A Helical Minibinder for a Phage Tail Assembly Protein

The starting design is an 80-residue, three-helix minibinder that rests mainly its first and third helices against a phage tail assembly protein from Alphaproteobacteria. All structures and binding effects described here, however believable, are computed rather than measured.

Target sequence: MSDAAKQKTVSLSVPVTFEGREITEIRITKPKVKDLKRMNAALDGITDRLDQGIVMASALTGYPVEMIEDLDTDDFTALSEVIADFFPKGTASPPGDRSLPKPPTG

Starting design: DEEIIENKEELKELMKFQKRFYRMYKELASDPEFVKLLKKIKNGESVDDETKKKVIIQAAQFKALWRIYLYIKELVKKKQ

Backbone model:
């Protein structure tokens, strides 16, 4: 087990000011099963796709939704990719539709 | 780095999460407007900046959703 694989950092290209503090990086710890359960509970009742993604990032980073909402879009994308990198790449195609384009690569 | 399911309650919660993530992924991947706009952006076609930002964010979420779903699916399989 590598300690580097348990924690990753996203440096923000556009710092965010939140509650009078300038945030220039976000630290993310590899999610555990309990973190995924907590995220699932936080998603309850949320149907807007953008809100779902913001809530997921908030739950995994520990930063409030208000801070996540202020991220530059490139930084939010980088954060999402770092979160995804904690999980193994699969070779299976999406089960719903094999003809749809795969997710964009960064 | 391997996460281990330790009890029946954790397995039940993971199965709920698996279903939620699959539904969220399927809804996005099956949305014809999202797919159309994403193809336009990949092809360099003109899309207004606000719509482009929204689609790029959703595409990053799509990648994360798929990988999280695959990870949970494997955890559930290992417990069975």
């Amino acid at each position: 087990m590598s300690d580097a694989a348990k924690q990753k950092t996203v440096s923000l290209s556009v710092p965010v000011t939140f509650e009078g503090r300038e945030i220039t990086e976000i630290r993310i710890t590899k999610p555990k099963v309990k973190d995924l359960k907590r995220m699932n509970a936080a998603l309850d009742g949320i149907t807007d796709r953008l809100d779902q993604g913001i809530v997921m990032a908030s739950a995994l980073t520990g930063y409030p939704v208000e801070m996540i909402e202020d991220l530059d879009t490139d930084d939010f994308t980088a954060l999402s990719e770092v979160i995804a990198d904690f999980f193994p790449k699969g070779t299976a195609s999406p089960p719903g539709d094999r003809s749809l384009p795969k997710p964009p690569t960064g | 780095d391997e996460e281990i399911i330790e009890n029946k309650e954790e397995l039940k919660e993971l199965m709920k999460f698996q279903k939620r993530f699959y539904r969220m992924y399927k809804e996005l991947a099956s949305d014809p407007e999202f797919v159309k706009l994403l193809k336009k952006i990949k092809n360099g076609e003109s899309v207004d900046d606000e719509t482009k930002k929204k689609v790029i964010i959703q595409a990053a979420q799509f990648k994360a959703l798929w990988r999280i779903y695959l990870y949970i699916k494997e955890l559930v399989k290992k417990k069975q």

Binder residues F17, F21, L65, I68 and Y71 cover a nonpolar surface formed by target L36, M39, L43, M56 and F87. Around it, binder R20, D31 and R67 form salt bridges with target D44, R49 and D85, respectively. The target's proline-rich tail runs past binder Y22, Y25, F62 and W66. Each variant is made from the best design so far and compared with it, and replacements carry forward only when the variant ranks better.

1. D31Q and K53L change a loop aspartate paired with target R49 and a helix 3 lysine that grazes target T73. The variant ranks worse. It cannot be placed reliably on the target, so the loss of the salt bridge is only a possible cause.

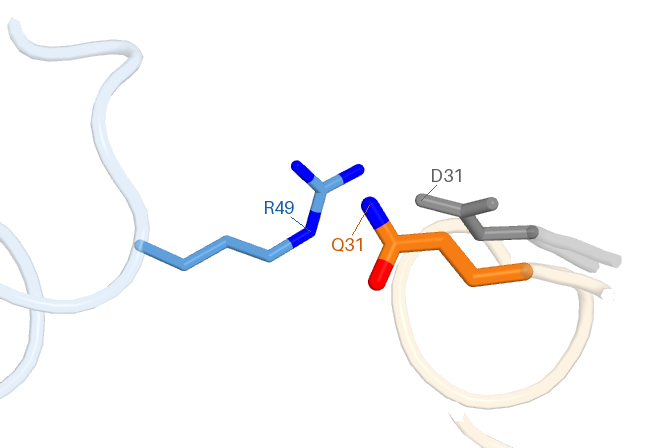
D31Q beside target R49, with the old side chain in gray, the new one in orange and the target in blue. Only one of the repeated predictions is pictured each time, with dashes for its possible hydrogen bonds; a bond that most other predictions lack is treated as absent in the text.

2. Y25F removes the hydroxyl from a helix 1 ring lying against target P94, and I68A shortens a helix 3 side chain touching target F87. Computed binding goes down. The modelled arrangement is too uncertain to show which replacement matters.

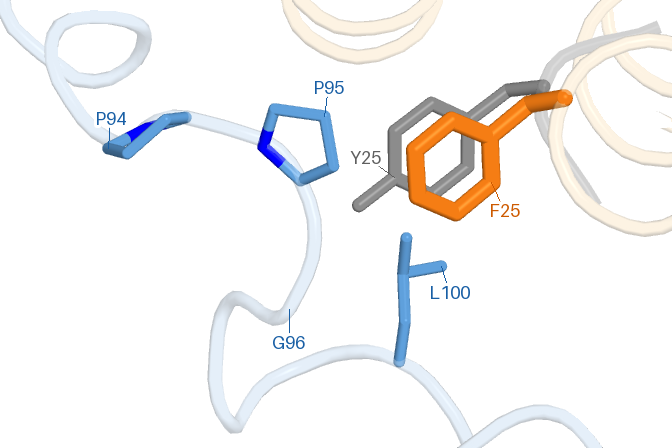
Y25F with target P94, P95, G96 and L100.

3. In helix 3, Q61I replaces a glutamine hydrogen-bonded to the backbone of target R49, while Y71H replaces a ring touching target L36, F87 and P88. The ranking is about the same. Binder I61 meets target L50, G53 and F76, and H71 retains only target F87. New nonpolar contact may offset what is lost.

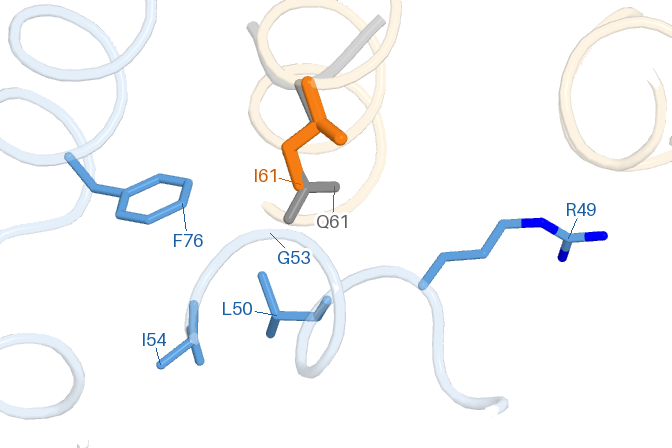
Q61I among target R49, L50, G53, I54 and F76.

4. K53R alters the lysine at the edge of target T73, and L65I alters a helix 3 leucine resting on target M56. This is a better predicted binder, and both replacements stay. Each keeps its partner, while binder Y22 gains a hydrogen bond to the backbone of target P95 and binder A60 reaches target E81. Some contacts elsewhere disappear, so a subtle reseating is plausible, with neither replacement clearly responsible.

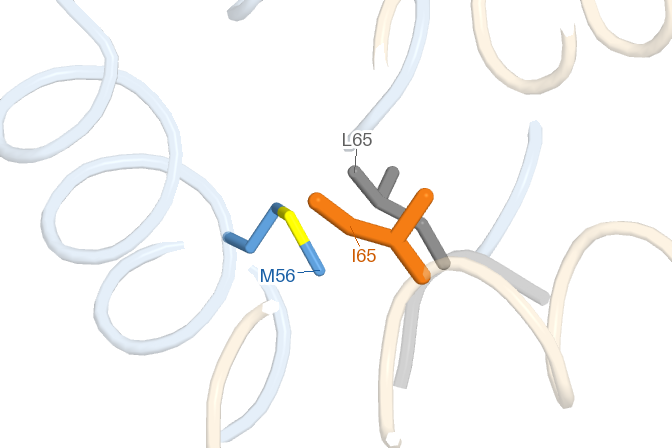
L65I next to target M56.

5. Y22R replaces the helix 1 tyrosine that lies on target P95 and bonds to its backbone, and K73E reverses a charge near target A92 and S93. The variant underperforms in silico. Neither new residue holds a contact, and binder Y25 leaves target P94. Aromatic rings stack well on proline, so losing one may loosen the target's tail.

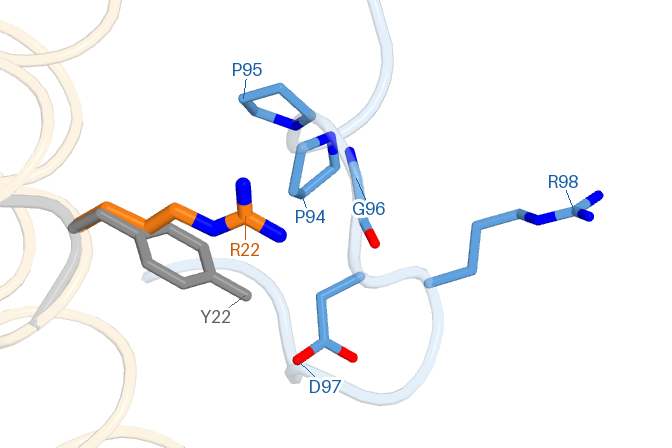
Y22R alongside the target stretch from P94 to R98.

6. L28M, made alone, changes a helix 1 leucine that leans on target R49. Predicted affinity is higher, and M28 is kept. It still touches that arginine, which gains a hydrogen bond from binder Q58 and loses one to the backbone of binder E27. The flexible methionine probably lets the arginine settle more favorably.

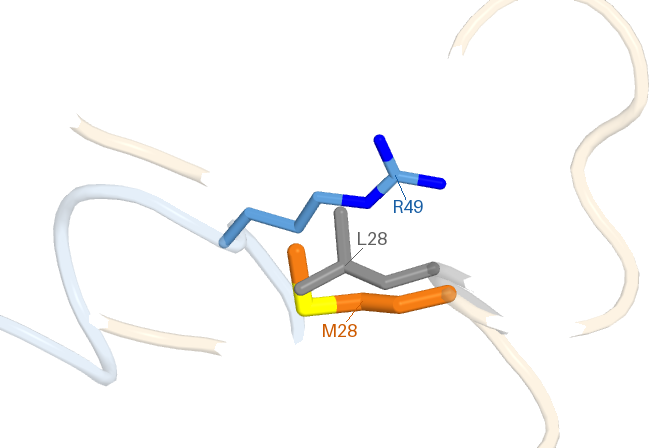
L28M next to target R49.

7. E3D shortens an acidic residue in the binder's opening loop, which at this stage has no lasting target contact. Computed binding is essentially unchanged. The aspartate also finds no partner, which probably explains the indifference.

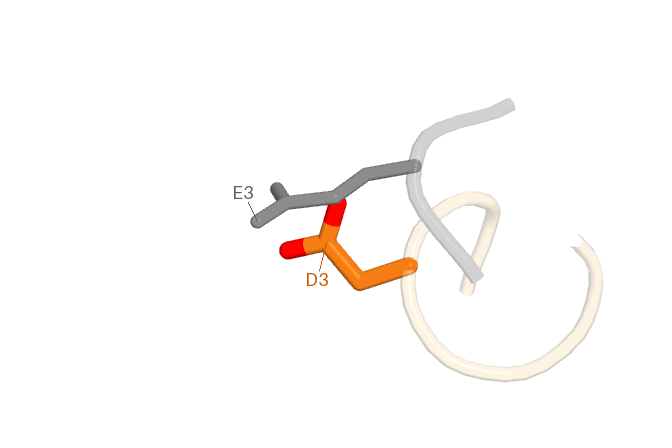
E3D, with no target residue near enough to draw.

8. F34K, F62T and R67K come together. Binder F34 skims target R49, F62 currently has no stable partner, and R67 touches target A84, F87 and K89, bonding to the backbone of the first and pairing with target D85. The variant ranks far worse. The binder shifts, and K67 keeps only target A84. Lysine probably cannot reproduce arginine's hydrogen bonds, though removing two aromatic rings may also disturb the binder's fold.

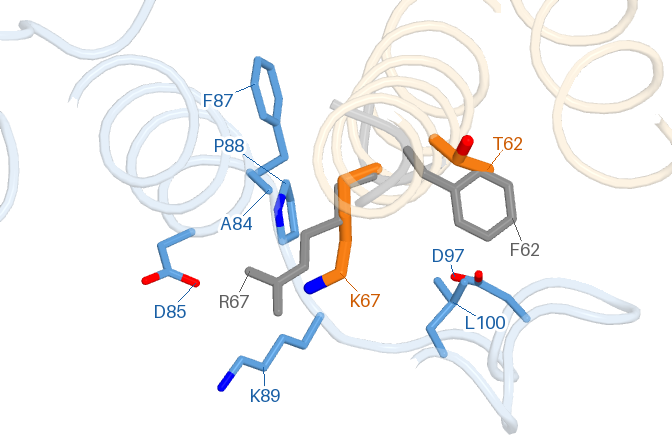
R67K and F62T with target residues including A84, D85, F87 and K89.

9. I68A is now made alone, trimming an isoleucine in contact with target M39 and F87. Predicted affinity is much lower. Alanine still reaches target F87 but loses M39, and the bond from binder Q58 to target R49 disappears. The likely cause is a gap in the nonpolar center of the interface, which could also account for variant 2.

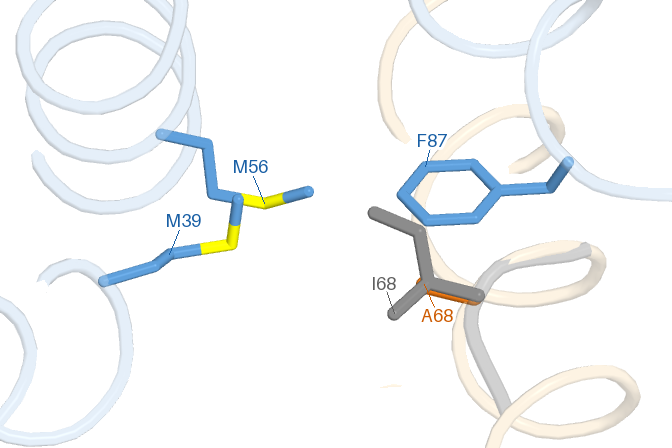
I68A with target M39, M56 and F87.

10. E13S and L14M in helix 1 join P32K in helix 2, all at positions now lacking a persistent target contact. The variant outperforms the best design so far in silico, and all three carry forward. Binder M14 lies against target L36 and K37, S13 brushes target K37 and N40, and E3 regains target K32 and V33. The new lysine stays unengaged. Methionine's reach is an appealing explanation, but its effect is not isolated.

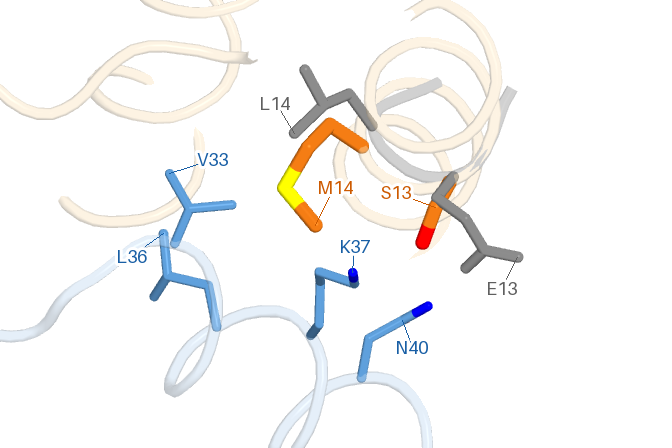
L14M and E13S facing target V33, L36, K37 and N40.

11. E27Y replaces a helix 1 glutamate now salt-bridged to target R49, and I57T replaces a helix 3 isoleucine touching target T73 and F76. Predicted affinity holds about level. The tyrosine only grazes the arginine, while the threonine keeps target F76 and hydrogen-bonds to target T77. One polar gain may balance the polar losses.

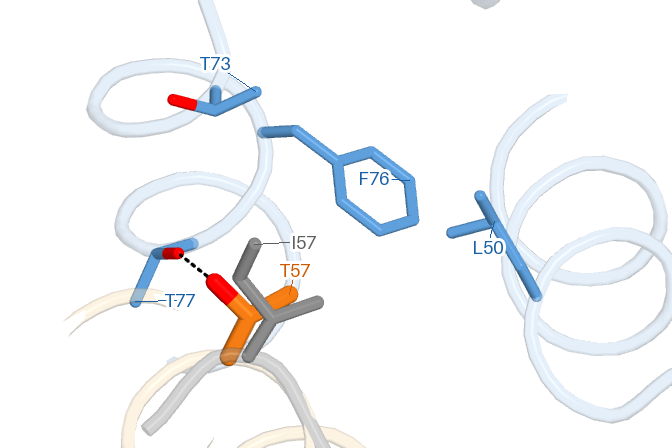
I57T with target L50, T73, F76 and T77.

12. I57L reshapes the same isoleucine beside target T73 and F76, and I72K changes a helix 3 residue in slight contact with target L36. The result is a far poorer predicted binder. Binder L57 adds target L50, while K72 presses on target L36 and binder M14 loses that contact. A charge beside this nonpolar patch is the likelier problem, although leucine cannot be cleared.

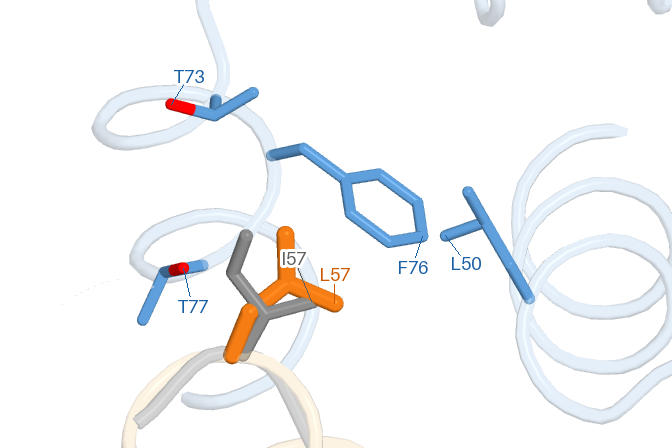
I57L with target L50, T73, F76 and T77.

13. M24R changes a helix 1 methionine touching target Q52, and A60Y enlarges a helix 3 alanine touching target E81. The variant ranks about level. Binder R24 bonds to the backbone of target I46, and Y60 spreads over target T77, S80, E81 and A84. Binder F21 loses target M39, however, so gains at the rim may be paid for in the center.

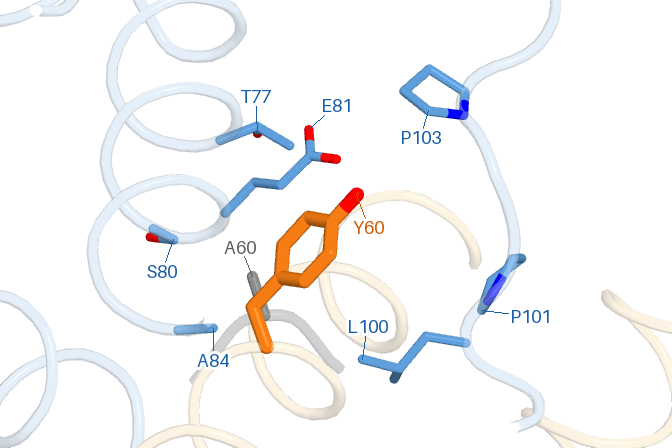
A60Y with target residues including T77, S80, E81 and A84.

14. D1T and L38H alter the binder's first residue and a helix 2 leucine, neither steadily touching the target. Computed binding stays much the same. Threonine remains free and histidine only skims target P104, suggesting that both are too peripheral to matter much.

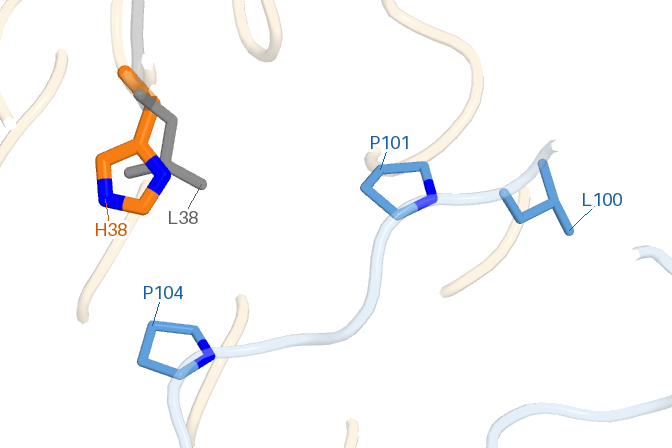
L38H near target L100, P101 and P104.

15. In helix 3, A59V enlarges an alanine with no regular partner, and K63Y replaces a lysine that pairs with target E81 and touches A84. Computed binding drops sharply. Both new residues engage the target's tail, valine at P101 and tyrosine at P103 and P104. Meanwhile binder A60 and A64 lose target E81 and A84. Extra tail contact seems a poor trade for the salt bridge and close helix packing.

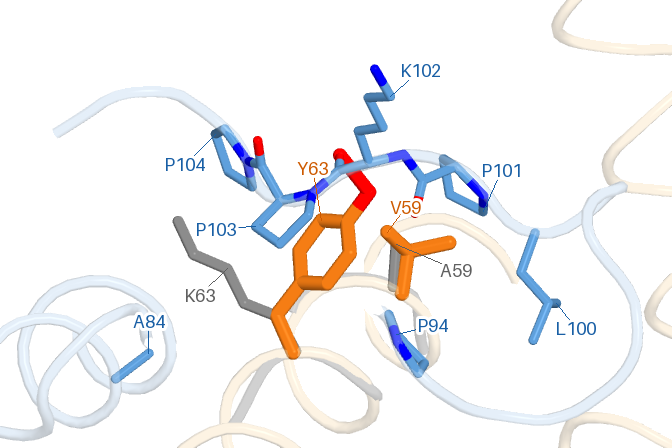
K63Y and A59V with target A84, P94 and the stretch from L100 to P104.

16. R20T, L70D and I72M are combined. Binder R20 hydrogen-bonds to target N40, lies along L43 and pairs with D44, while binder L70 touches target G90 and I72 grazes target L36. The variant underperforms badly in silico. Threonine keeps only a bond to target N40, aspartate scarcely reaches target G90, and methionine rests on target L36. Losing the arginine's network is a likely cause, though the other replacements may contribute.

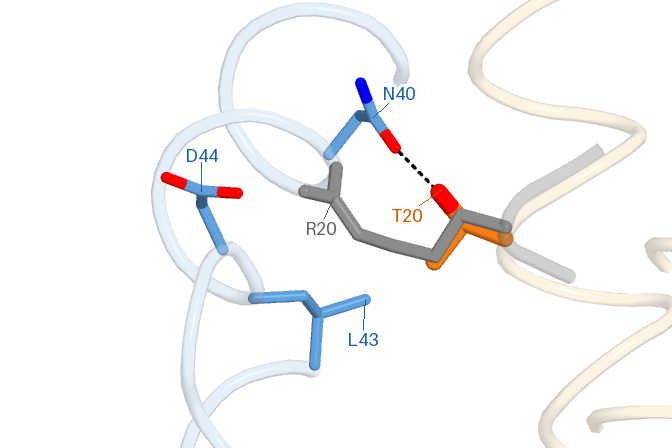
R20T facing target N40, L43 and D44.

17. K16S shortens a helix 1 lysine with no settled contact, and I57A trims the isoleucine on target T73 and F76. The variant ranks better, and both are retained. Serine lightly touches target N40, and alanine only brushes target T73, F76 and T77. These contacts do not explain the gain, but they suggest that binder position 57 needs no bulk.

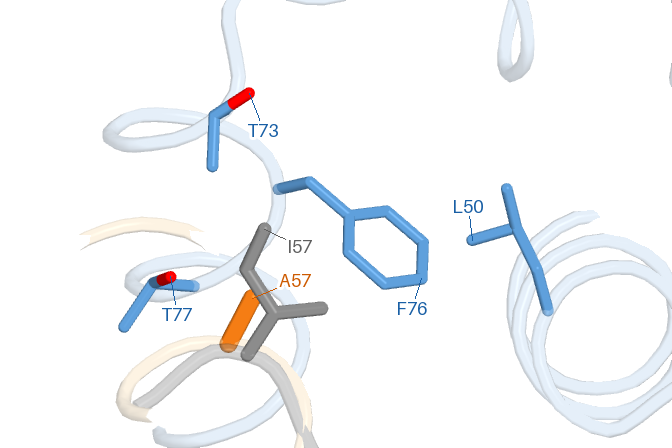
I57A with target L50, T73, F76 and T77.

18. E10R and K63L replace residues salt-bridged to target K37 and E81, respectively, while F17L replaces a helix 1 ring lying on target L36, M39 and N40. Predicted affinity is far lower. Binder L17 keeps the ring's partners, but R10 has none and L63 retains only target A84. The two lost salt bridges are the probable cause, with arginine possibly repelled by target K37.

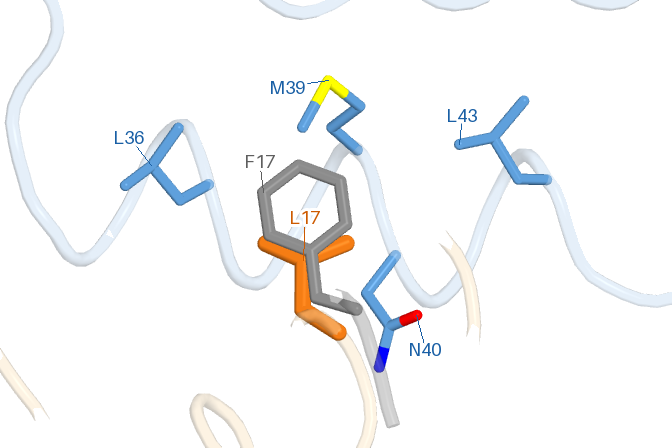
F17L with target L36, M39, N40 and L43.

19. F17L again replaces the ring on target L36, M39 and N40, this time with A64V, which enlarges a helix 3 alanine touching target A84. Computed binding goes up, and both replacements stay. Leucine preserves the ring's contacts, while valine reaches target M56, S80, I83 and A84, plausibly filling spare room. Leucine is evidently acceptable here, which points to the charge replacements in variant 18.

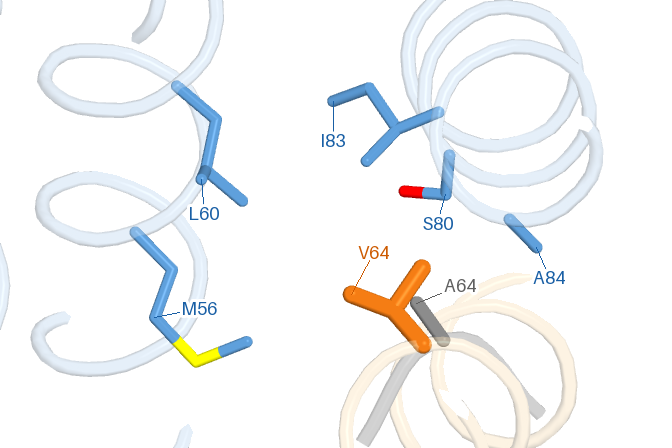
A64V among target M56, L60, S80, I83 and A84.

Variant 19 is the best design overall. It ranks far better than the start, has a confidently modelled interface, and carries E13S, L14M, K16S, F17L, L28M, P32K, K53R, I57A, A64V and L65I. Of these, only L28M is tested alone.

Final design: DEEIIENKEELKSMMSLQKRFYRMYKEMASDKEFVKLLKKIKNGESVDDETKRKVIAQAAQFKVIWRIYLYIKELVKKKQ

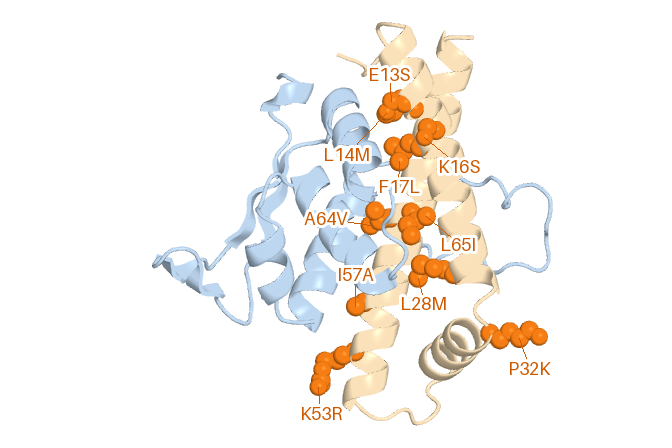
The whole final complex, with the target in pale blue, the binder in pale orange and side chains that differ from the start as orange spheres.

For this target, the predictions favor a well-filled nonpolar center. Binder V64, I65 and I68 supply branched side chains to target M56, L60, I83 and F87, and the evidence for bulk is clearest at position 68. Binder M14, L17 and F21 extend that cover over target V33, L36, M39 and L43. Flexible methionine suits binder position 28, beside target R49, while small residues suffice at binder positions 13, 16 and 57. Aromatic rings at binder positions 22, 25 and 66 offer flat surfaces to the target's prolines.

Around the center, the predictions favor complementary charges: binder R20 for target D44, D31 for target R49, K63 for target E81, R67 for target D85, and probably E10 near target K37. Every variant that replaces one of these ranks worse, although each also carries other replacements. The changes to avoid are therefore breaking those pairs, shrinking binder position 68, placing a charge at binder position 72 against target L36, and gaining contact with the target's tail at the expense of its helices.